# Side-chain recognition between a minibinder and an Alteromonadales orphan protein

The target is an orphan protein from Alteromonadales, and the sequence used here may represent a single domain of it. Its binding site spans β-strands and neighbouring loops, with a mixture of nonpolar, polar and charged side chains.

Target sequence: MKHANAYQPFFLSSLQRVHTLTLNDLKWTAFEAHDFLGDGEDWALVIENMLLEKNPEILKKIKFGKERDMFCISSEDKDALHEIAEMVAEFYEDRALLEEQIEKYAKY

The binder is a helical protein of 93 residues.

Starting design: SLTIDEQIEVNQRILDAAIAFLKTIARGHGLEEYVEYLLEQIQGPKVNMDDLTDKVEELFTEELPSDDALEFLILQYSIVVAHGNIKALRRMQ

The predicted pose of the binder on its target:
Amino acid sequence: MKHANAYQPFFLSSLQRVHTLTLNDLKWTAFEAHDFLGDGEDWALVIENMLLEKNPEILKKIKFGKERDMFCISSEDKDALHEIAEMVAEFYEDRALLEEQIEKYAKY
Amino acid sequence: SLTIDEQIEVNQRILDAAIAFLKTIARGHGLEEYVEYLLEQIQGPKVNMDDLTDKVEELFTEELPSDDALEFLILQYSIVVAHGNIKALRRMQ
């Protein structure tokens, strides 16, 4: 079974009916270029606004963690987490694309 | 920016705190054996998260409240990562 690679860049963990995506490398220098700290709250802001635009039904199925030194998303719906991981994978490793997402979505 | 020694110290503080909190949660649920297993496994050459998940499922006898399960997952991840970071940083010295 292949659990970590299917959810990259997140690490997937599960315990009973609870699943988490955890992101440890927060790419803080990309956020810093746009006057953000790049902590877990900044990632949550980007992902929440992205989901509001692209797939708002997923927001009903997840909770964002409160931690600042990691970005964590929890859900009982593993498929919702997989969709989020696929969305993030499209830009996470490309600095220019990542900065475009931050510029577009890191807004209050 | 932090030196290698300072990065090791930060990760050691995270590791110690996460272990202490996980033991507290585990005691409340009778899962002390799992914490011992986790701590033994991180001392080995490689930690396989599927093996950790399988061990938890073997040892859990009752459904956890969702908040406790979530906290357990966060702490387990923090332990594995902080320990792995310390090992990697020490190899850079």

At the outset, binder residues Val56 in helix 3, Leu64 in the following loop, and Ala69, Phe72 and Leu73 in helix 4 gather around target Leu15. The binder's Met49 and Tyr77 meet target Phe11.

All structures and binding effects described here are computational predictions, with no experimental measurement behind them. Each mutant is made from, and compared with, the working design, meaning the best design up to that point. Changes are always in the binder, and target residues are identified as such.

## The connecting loop and helix 4

The first mutant combines Leu64→Ile in the loop with Leu70→Ala in helix 4, and predicted affinity rises sharply. Ile64 keeps the backbone hydrogen bond to target Gln16 but gives up leucine's packing against target Leu15 and Gln16. Where Leu70 rests on target Val18 and Ser74, alanine only grazes the surface. Lost contacts do not readily explain a gain, although a smaller residue at 70 may let the helix settle more comfortably. Both changes enter the working design.

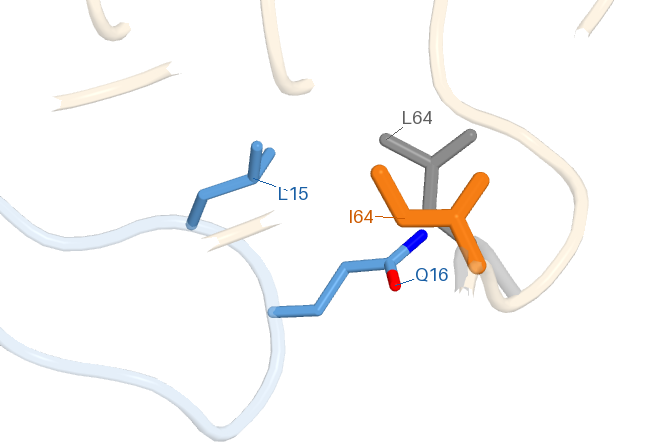
Leu64→Ile beside target Leu15 and Gln16, with the old side chain in gray, the new one in orange and target residues in blue. Throughout, dashed lines are the polar contacts of just the one model drawn; the discussion ignores those that don't recur across predictions.

With Glu63→Asn in the loop and Ile74→Ala in helix 4, the binder is predicted to bind far worse. In the working design, Glu63 forms a salt bridge with target Arg17, and Ile74 lies against target Glu67 and Cys72. The mutant cannot be placed reliably on the target, so its contacts are unknown. Removing a complementary charge and nonpolar bulk together is a plausible cause.

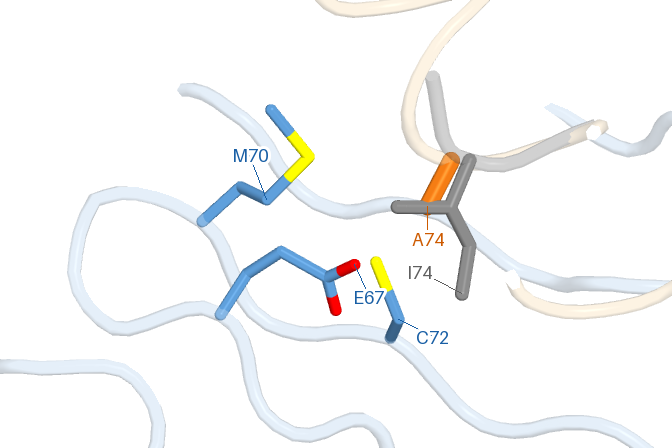
Ile74→Ala with target Glu67, Met70 and Cys72.

Ile64→Leu, paired with Phe72→Ile in helix 4, comes out ahead in the prediction. The restored leucine again fits against target Leu15 and Gln16, while Ile72 touches Leu15 as the aromatic ring did. The binder's Glu57 also gains contact with target Leu15 and a hydrogen bond to the backbone of target Gln16. The pair may allow a closer fit around the target leucine, and both changes are carried forward.

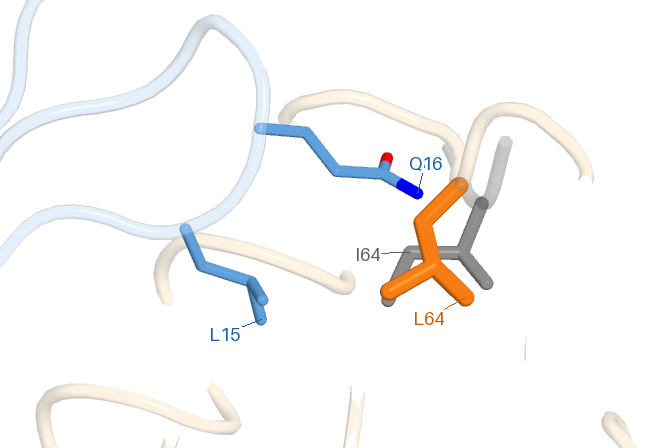
Ile64→Leu next to target Leu15 and Gln16.

## The acidic rim

Val56→Ile in helix 3 and Ser78→Lys in helix 4 are together predicted to be neutral. Either side chain at 56 reaches target Leu15. Lysine extends along target Glu67 and Met70, whereas serine only brushes the methionine, but the binder's Glu57 loses its contact with target Leu15. The gain and loss may cancel, and the working design stays as it is.

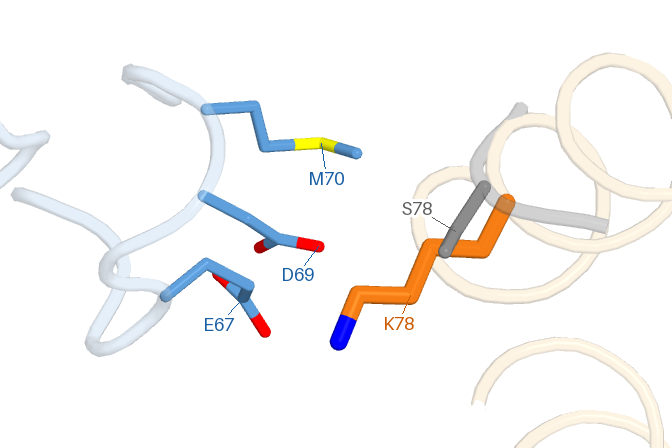
Ser78→Lys with target Glu67, Asp69 and Met70.

Predicted affinity holds about level with Asp50→Ser in helix 3 and Glu71→Met in helix 4. Neither residue at 50 has a lasting contact with the target. Methionine removes a negative charge close to target Glu67 but scarcely touches that residue, and any relief of repulsion brings no evident benefit. Neither change is kept.

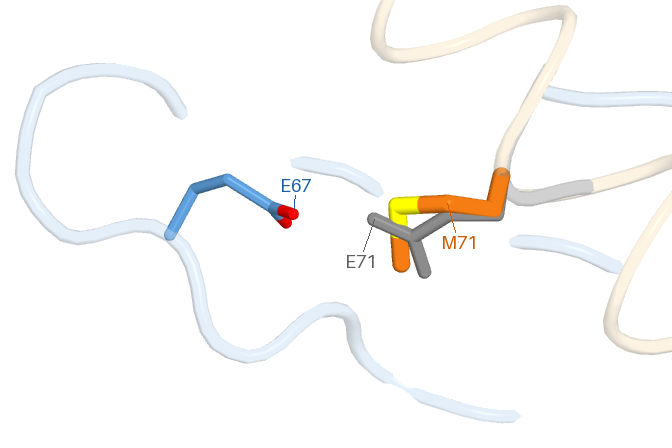
Glu71→Met near target Glu67.

## In and around the cluster on target Leu15

The modelled interaction gets much weaker when Leu64→Arg in the loop accompanies Ala69→Phe in helix 4. Both original residues adjoin target Leu15, with Leu64 also meeting target Gln16 and Ala69 meeting target Val18. No dependable bound arrangement emerges for the mutant. A charged group and a large ring may be hard to accommodate in this close nonpolar cluster.

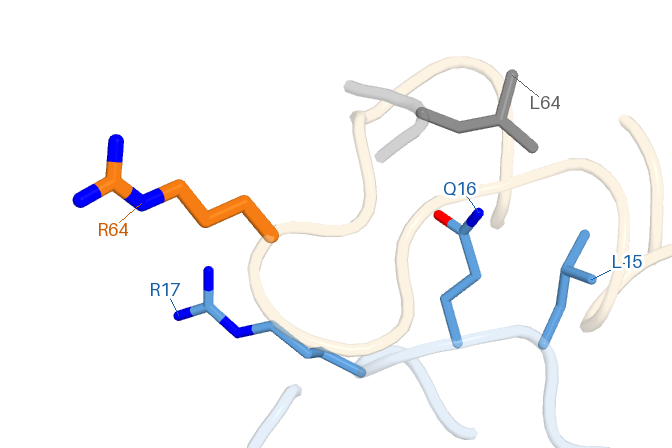
Leu64→Arg, with the mutant laid onto the working design's pose beside target Leu15, Gln16 and Arg17.

Glu57→Thr in helix 3 and Leu73→Val in helix 4 come out behind in the prediction. Threonine loses the hydrogen bond to the backbone of target Gln16 and most of the contact with target Leu15. Leu73 spans target Ser13, Ser14, Leu15 and Thr20, whereas valine no longer reaches Ser14. Both replacements are shorter and β-branched, so reduced reach is a likely explanation, even though the binder's Ile74 now meets target Thr20.

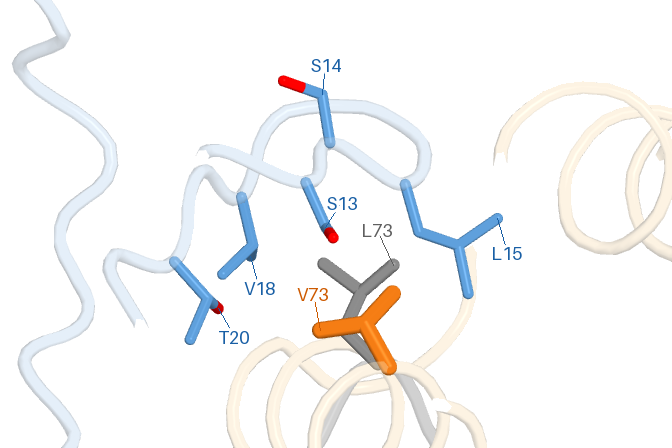
Leu73→Val facing target Ser13, Ser14, Leu15, Val18 and Thr20.

A mutant bearing Glu57→Gln and Ser78→Lys is predicted to bind about as well as the working design. Glutamine, similar in length to glutamate, retains contact with target Leu15 and hydrogen-bonds to target Gln16. Lys78 now forms salt bridges with target Glu67 and Asp69, while the binder's Tyr77 loses touch with target Asn24. Exposed salt bridges often yield little because water already solvates the charges well, which may apply here. The changes are not adopted.

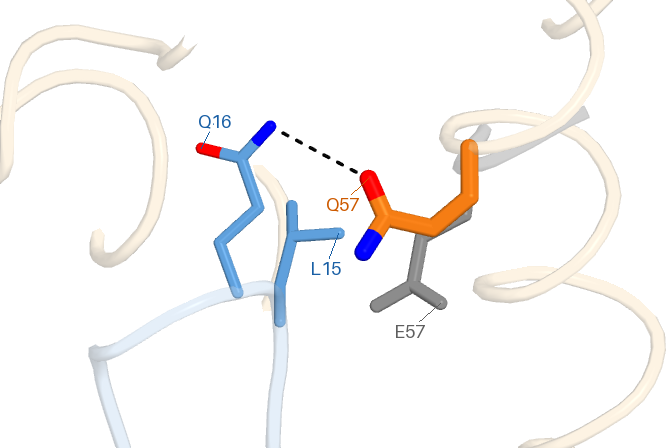
Glu57→Gln beside target Leu15 and Gln16.

Predicted affinity falls with Val56→Leu in helix 3 and Ala69→Leu in helix 4. Leu56 still meets target Leu15, and Leu69 adds target Gln16 to the contacts that alanine makes. The binder's loop, however, engages differently: Phe60 takes over from Leu64 against target Leu15 and Gln16, and Leu64 gains a backbone hydrogen bond to target Arg17. The extra bulk appears to crowd the cluster into a less favorable arrangement.

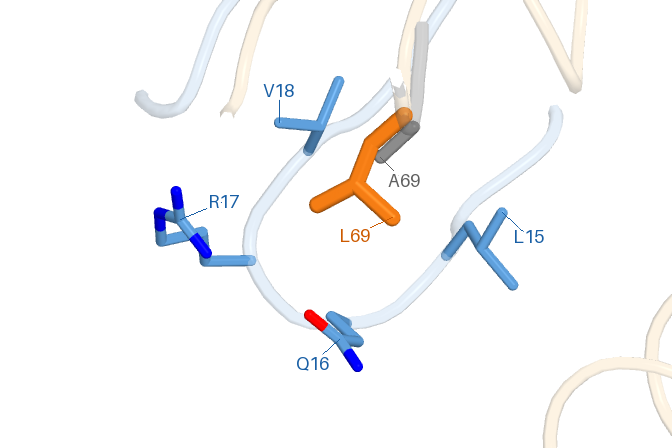
Ala69→Leu among target Leu15, Gln16, Arg17 and Val18.

## The strand surface and its margins

Ile14→Val in helix 1 and Asp54→Glu in helix 3 leave the modelled interaction essentially unchanged. Position 14 skims target Asp69 with either side chain, and position 54 has no persistent partner on the target. Conservative changes at such peripheral sites presumably have little to act on, and neither is retained.

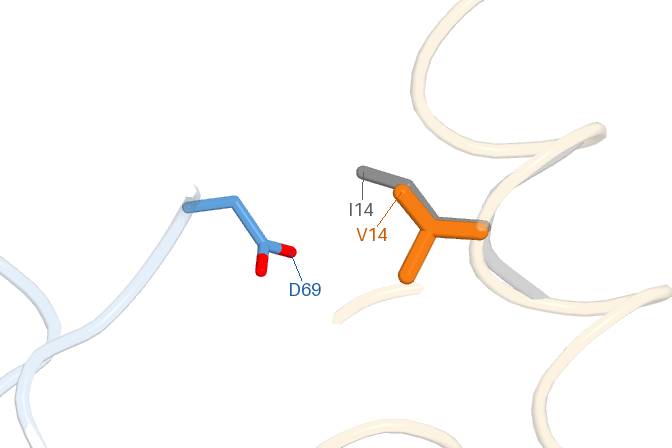
Ile14→Val near target Asp69.

The combination of Leu64→Ile and Ala70→Leu is predicted to be deleterious. Ile64 keeps its backbone hydrogen bond and touches target Leu15, but no longer nestles against target Gln16. Leu70 reaches target Val18, and the binder's Asp50 meets target Lys2. Meanwhile, the binder's Glu57 loses its hold on target Leu15 and Gln16, and its Asp67 loses a salt bridge to target Lys63. As in the first mutant, alanine at 70 belongs to the favored design, suggesting that bulk here disturbs neighbouring contacts.

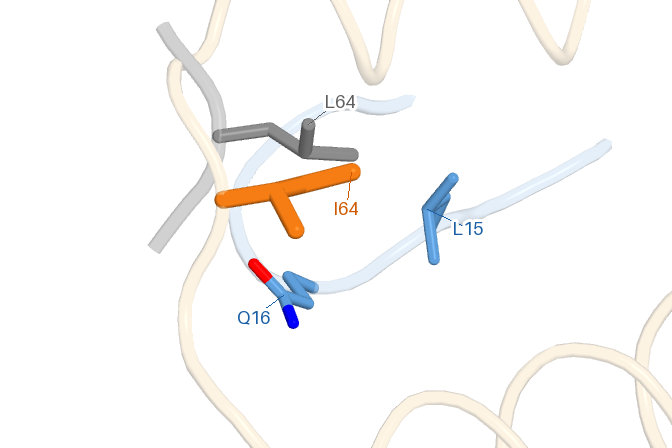
Leu64→Ile alongside target Leu15 and Gln16.

When adjacent helix 4 residues undergo Tyr77→Ile and Ser78→Ile, predicted affinity falls steeply. Tyrosine covers target Phe11, Thr22, Asn24 and Met70, of which isoleucine retains only Thr22 and Met70. Ile78 makes fuller contact than serine, lying against target Glu67 and Met70. Loss of the broad aromatic surface is the likelier cause, although adjacent β-branched residues may also strain the helix.

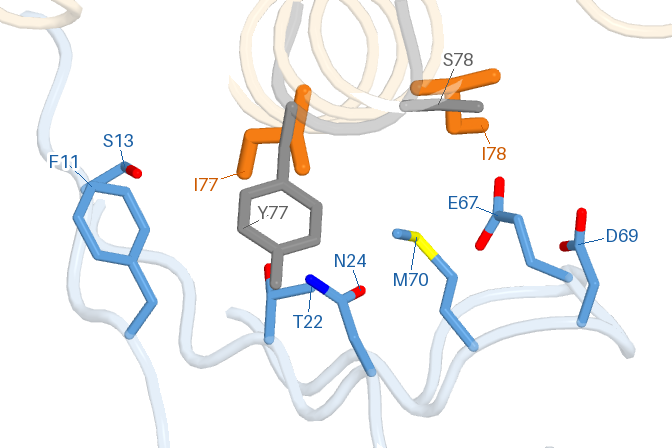
Tyr77→Ile and Ser78→Ile with target residues including Phe11, Thr22, Asn24, Glu67 and Met70.

Ile14→Glu in helix 1 with Glu62→Gly in the loop comes out roughly even in the prediction. Glu14 brings a like charge near target Asp69, with no apparent net cost. Gly62 preserves the hydrogen bond to target Gln16, since that bond uses the backbone and needs no side chain. The working design is unchanged.

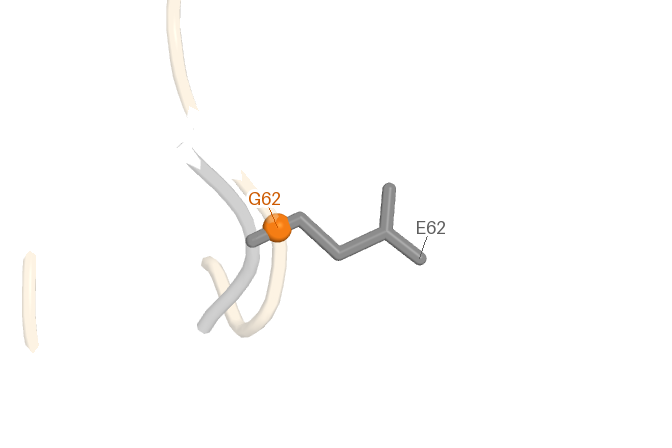
Glu62→Gly, with no target residue close enough to be drawn.

The mutant carrying Leu64→Ile and Leu73→Lys is predicted to bind much worse. Lysine stays against target Ser13, Ser14 and Leu15 and hydrogen-bonds to Ser13, but loses target Thr20. Ile64 keeps only its backbone bond, and the binder's Glu57 disengages as its Phe60 meets target Leu15. The new hydrogen bond probably cannot repay the cost of partly burying a charge, though the loop change may contribute.

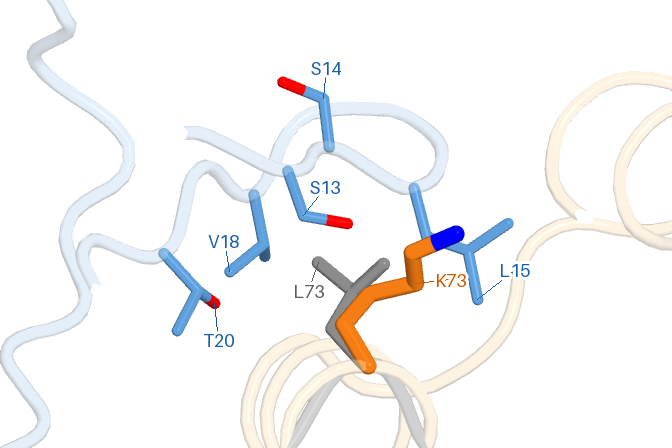
Leu73→Lys opposite target Ser13, Ser14, Leu15, Val18 and Thr20.

At the same positions, Leu64→Val and Leu73→Met come out far behind in the prediction. Valine holds on to target Gln16 but not target Leu15. Methionine loses target Thr20, which the binder's Ile74 picks up instead. Since methionine is nonpolar, the result suggests that leucine's shape matters at 73 as well as its hydrophobicity, although neither change is tested alone.

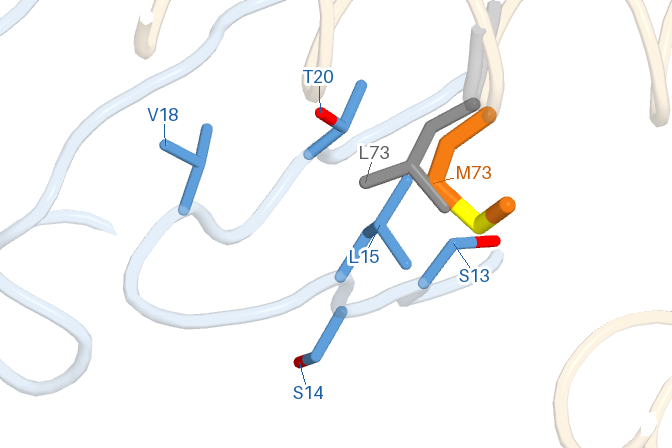
Leu73→Met with target Ser13, Ser14, Leu15, Val18 and Thr20.

## The flanks near target Gln16 and Glu67

Thr53→Gly in helix 3 and Glu71→Trp in helix 4 make the modelled interaction far weaker. Glycine gives up threonine's light contact with target Ser14 and Leu15, while tryptophan hardly engages target Glu67. The binder's Glu57 cedes its contacts with target Leu15 and Gln16 to Phe60 in the loop. The direct contacts seem too slight to explain so large an effect; glycine may loosen helix 3, or the bulky ring may be awkward to accommodate.

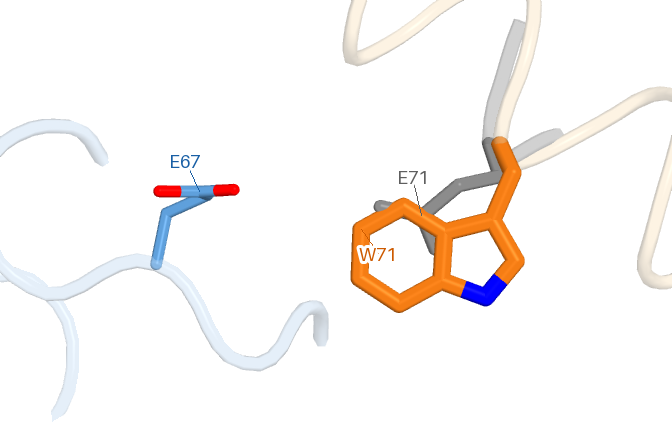
Glu71→Trp beside target Glu67.

Phe21→Glu in helix 1 and Phe60→Val in the loop make the modelled interaction stronger. Phe21 has no regular target partner, whereas Glu21 just reaches target Lys66. Position 60 touches target Gln16 only lightly before and after, and the binder's Glu62 loses its backbone bond to that residue. These contacts offer no clear explanation, though charge attraction or a less crowded loop could help. Both changes join the working design.

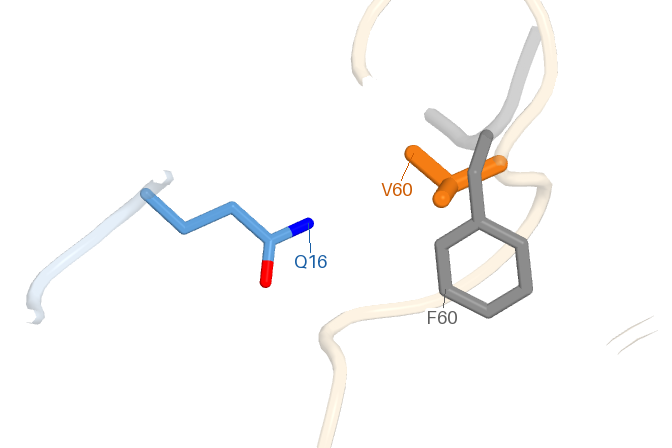
Phe60→Val near target Gln16.

Leu64→Ala together with Glu71→Gln is predicted to be neutral. Alanine keeps the backbone bond to target Gln16 but sheds leucine's packing, while glutamine replaces a like-charge approach to target Glu67 with a hydrogen bond. The binder's Val60 and Glu62 gain contacts with target Gln16, and its Ala70 settles against target Val18. These gains may offset the loss, or the leucine may be dispensable in this setting. Neither change is carried forward.

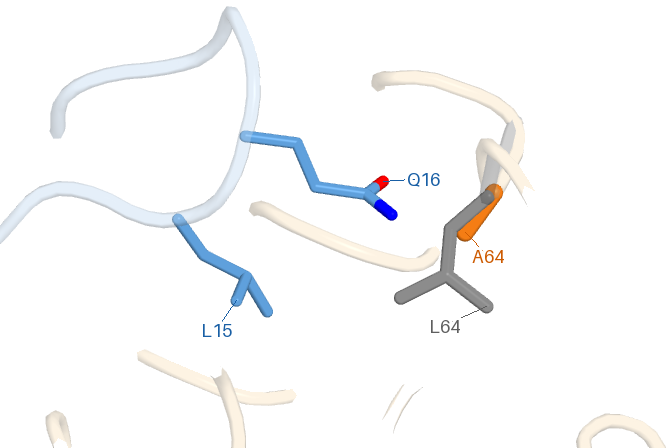
Leu64→Ala next to target Leu15 and Gln16.

## The interface as a whole

The best design overall differs from the start by Phe21→Glu, Phe60→Val, Leu70→Ala and Phe72→Ile. It is predicted to bind far better than the starting design, and its interface is modelled with confidence.

Final design: SLTIDEQIEVNQRILDAAIAELKTIARGHGLEEYVEYLLEQIQGPKVNMDDLTDKVEELVTEELPSDDAAEILILQYSIVVAHGNIKALRRMQ

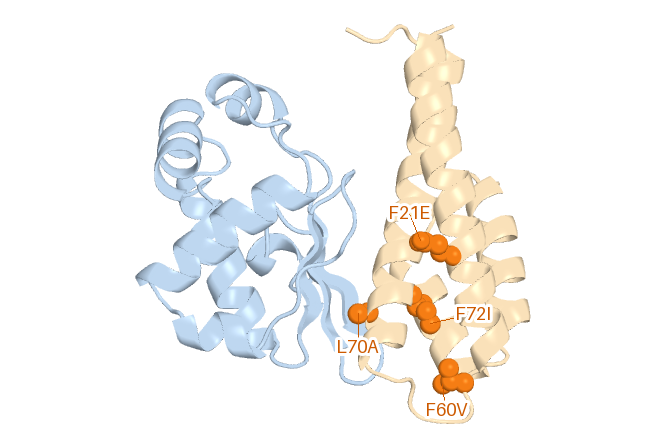
The whole final complex, with the target in pale blue, the binder in pale orange and side chains that differ from the start as orange spheres.

Because the changes come in pairs, preferences at single positions remain inferences. The predictions favor a compact aliphatic cluster around target Leu15, built from binder Val56, Leu64, Ala69, Ile72 and Leu73, with a small residue nearby at 70. Leucine is preferred at 73, where it reaches from target Ser13 to Thr20. Position 64 bonds to target Gln16 through the backbone and can tolerate alanine in at least one setting. At 57, a long polar side chain such as glutamate or glutamine serves both target Leu15 and Gln16.

Beyond this cluster, the favored designs keep tyrosine at 77 across target Phe11, Thr22 and Met70, nonpolar bulk at 74 against target Cys72, and acidic residues at 63 and 67 opposite target Arg17 and Lys63. Better charge matching near target Glu67 and Asp69 brings little predicted return. The predictions argue against large side chains at 69 or 70, charge or a different shape at 73, loss of the ring at 77, and glycine at 53 combined with tryptophan at 71.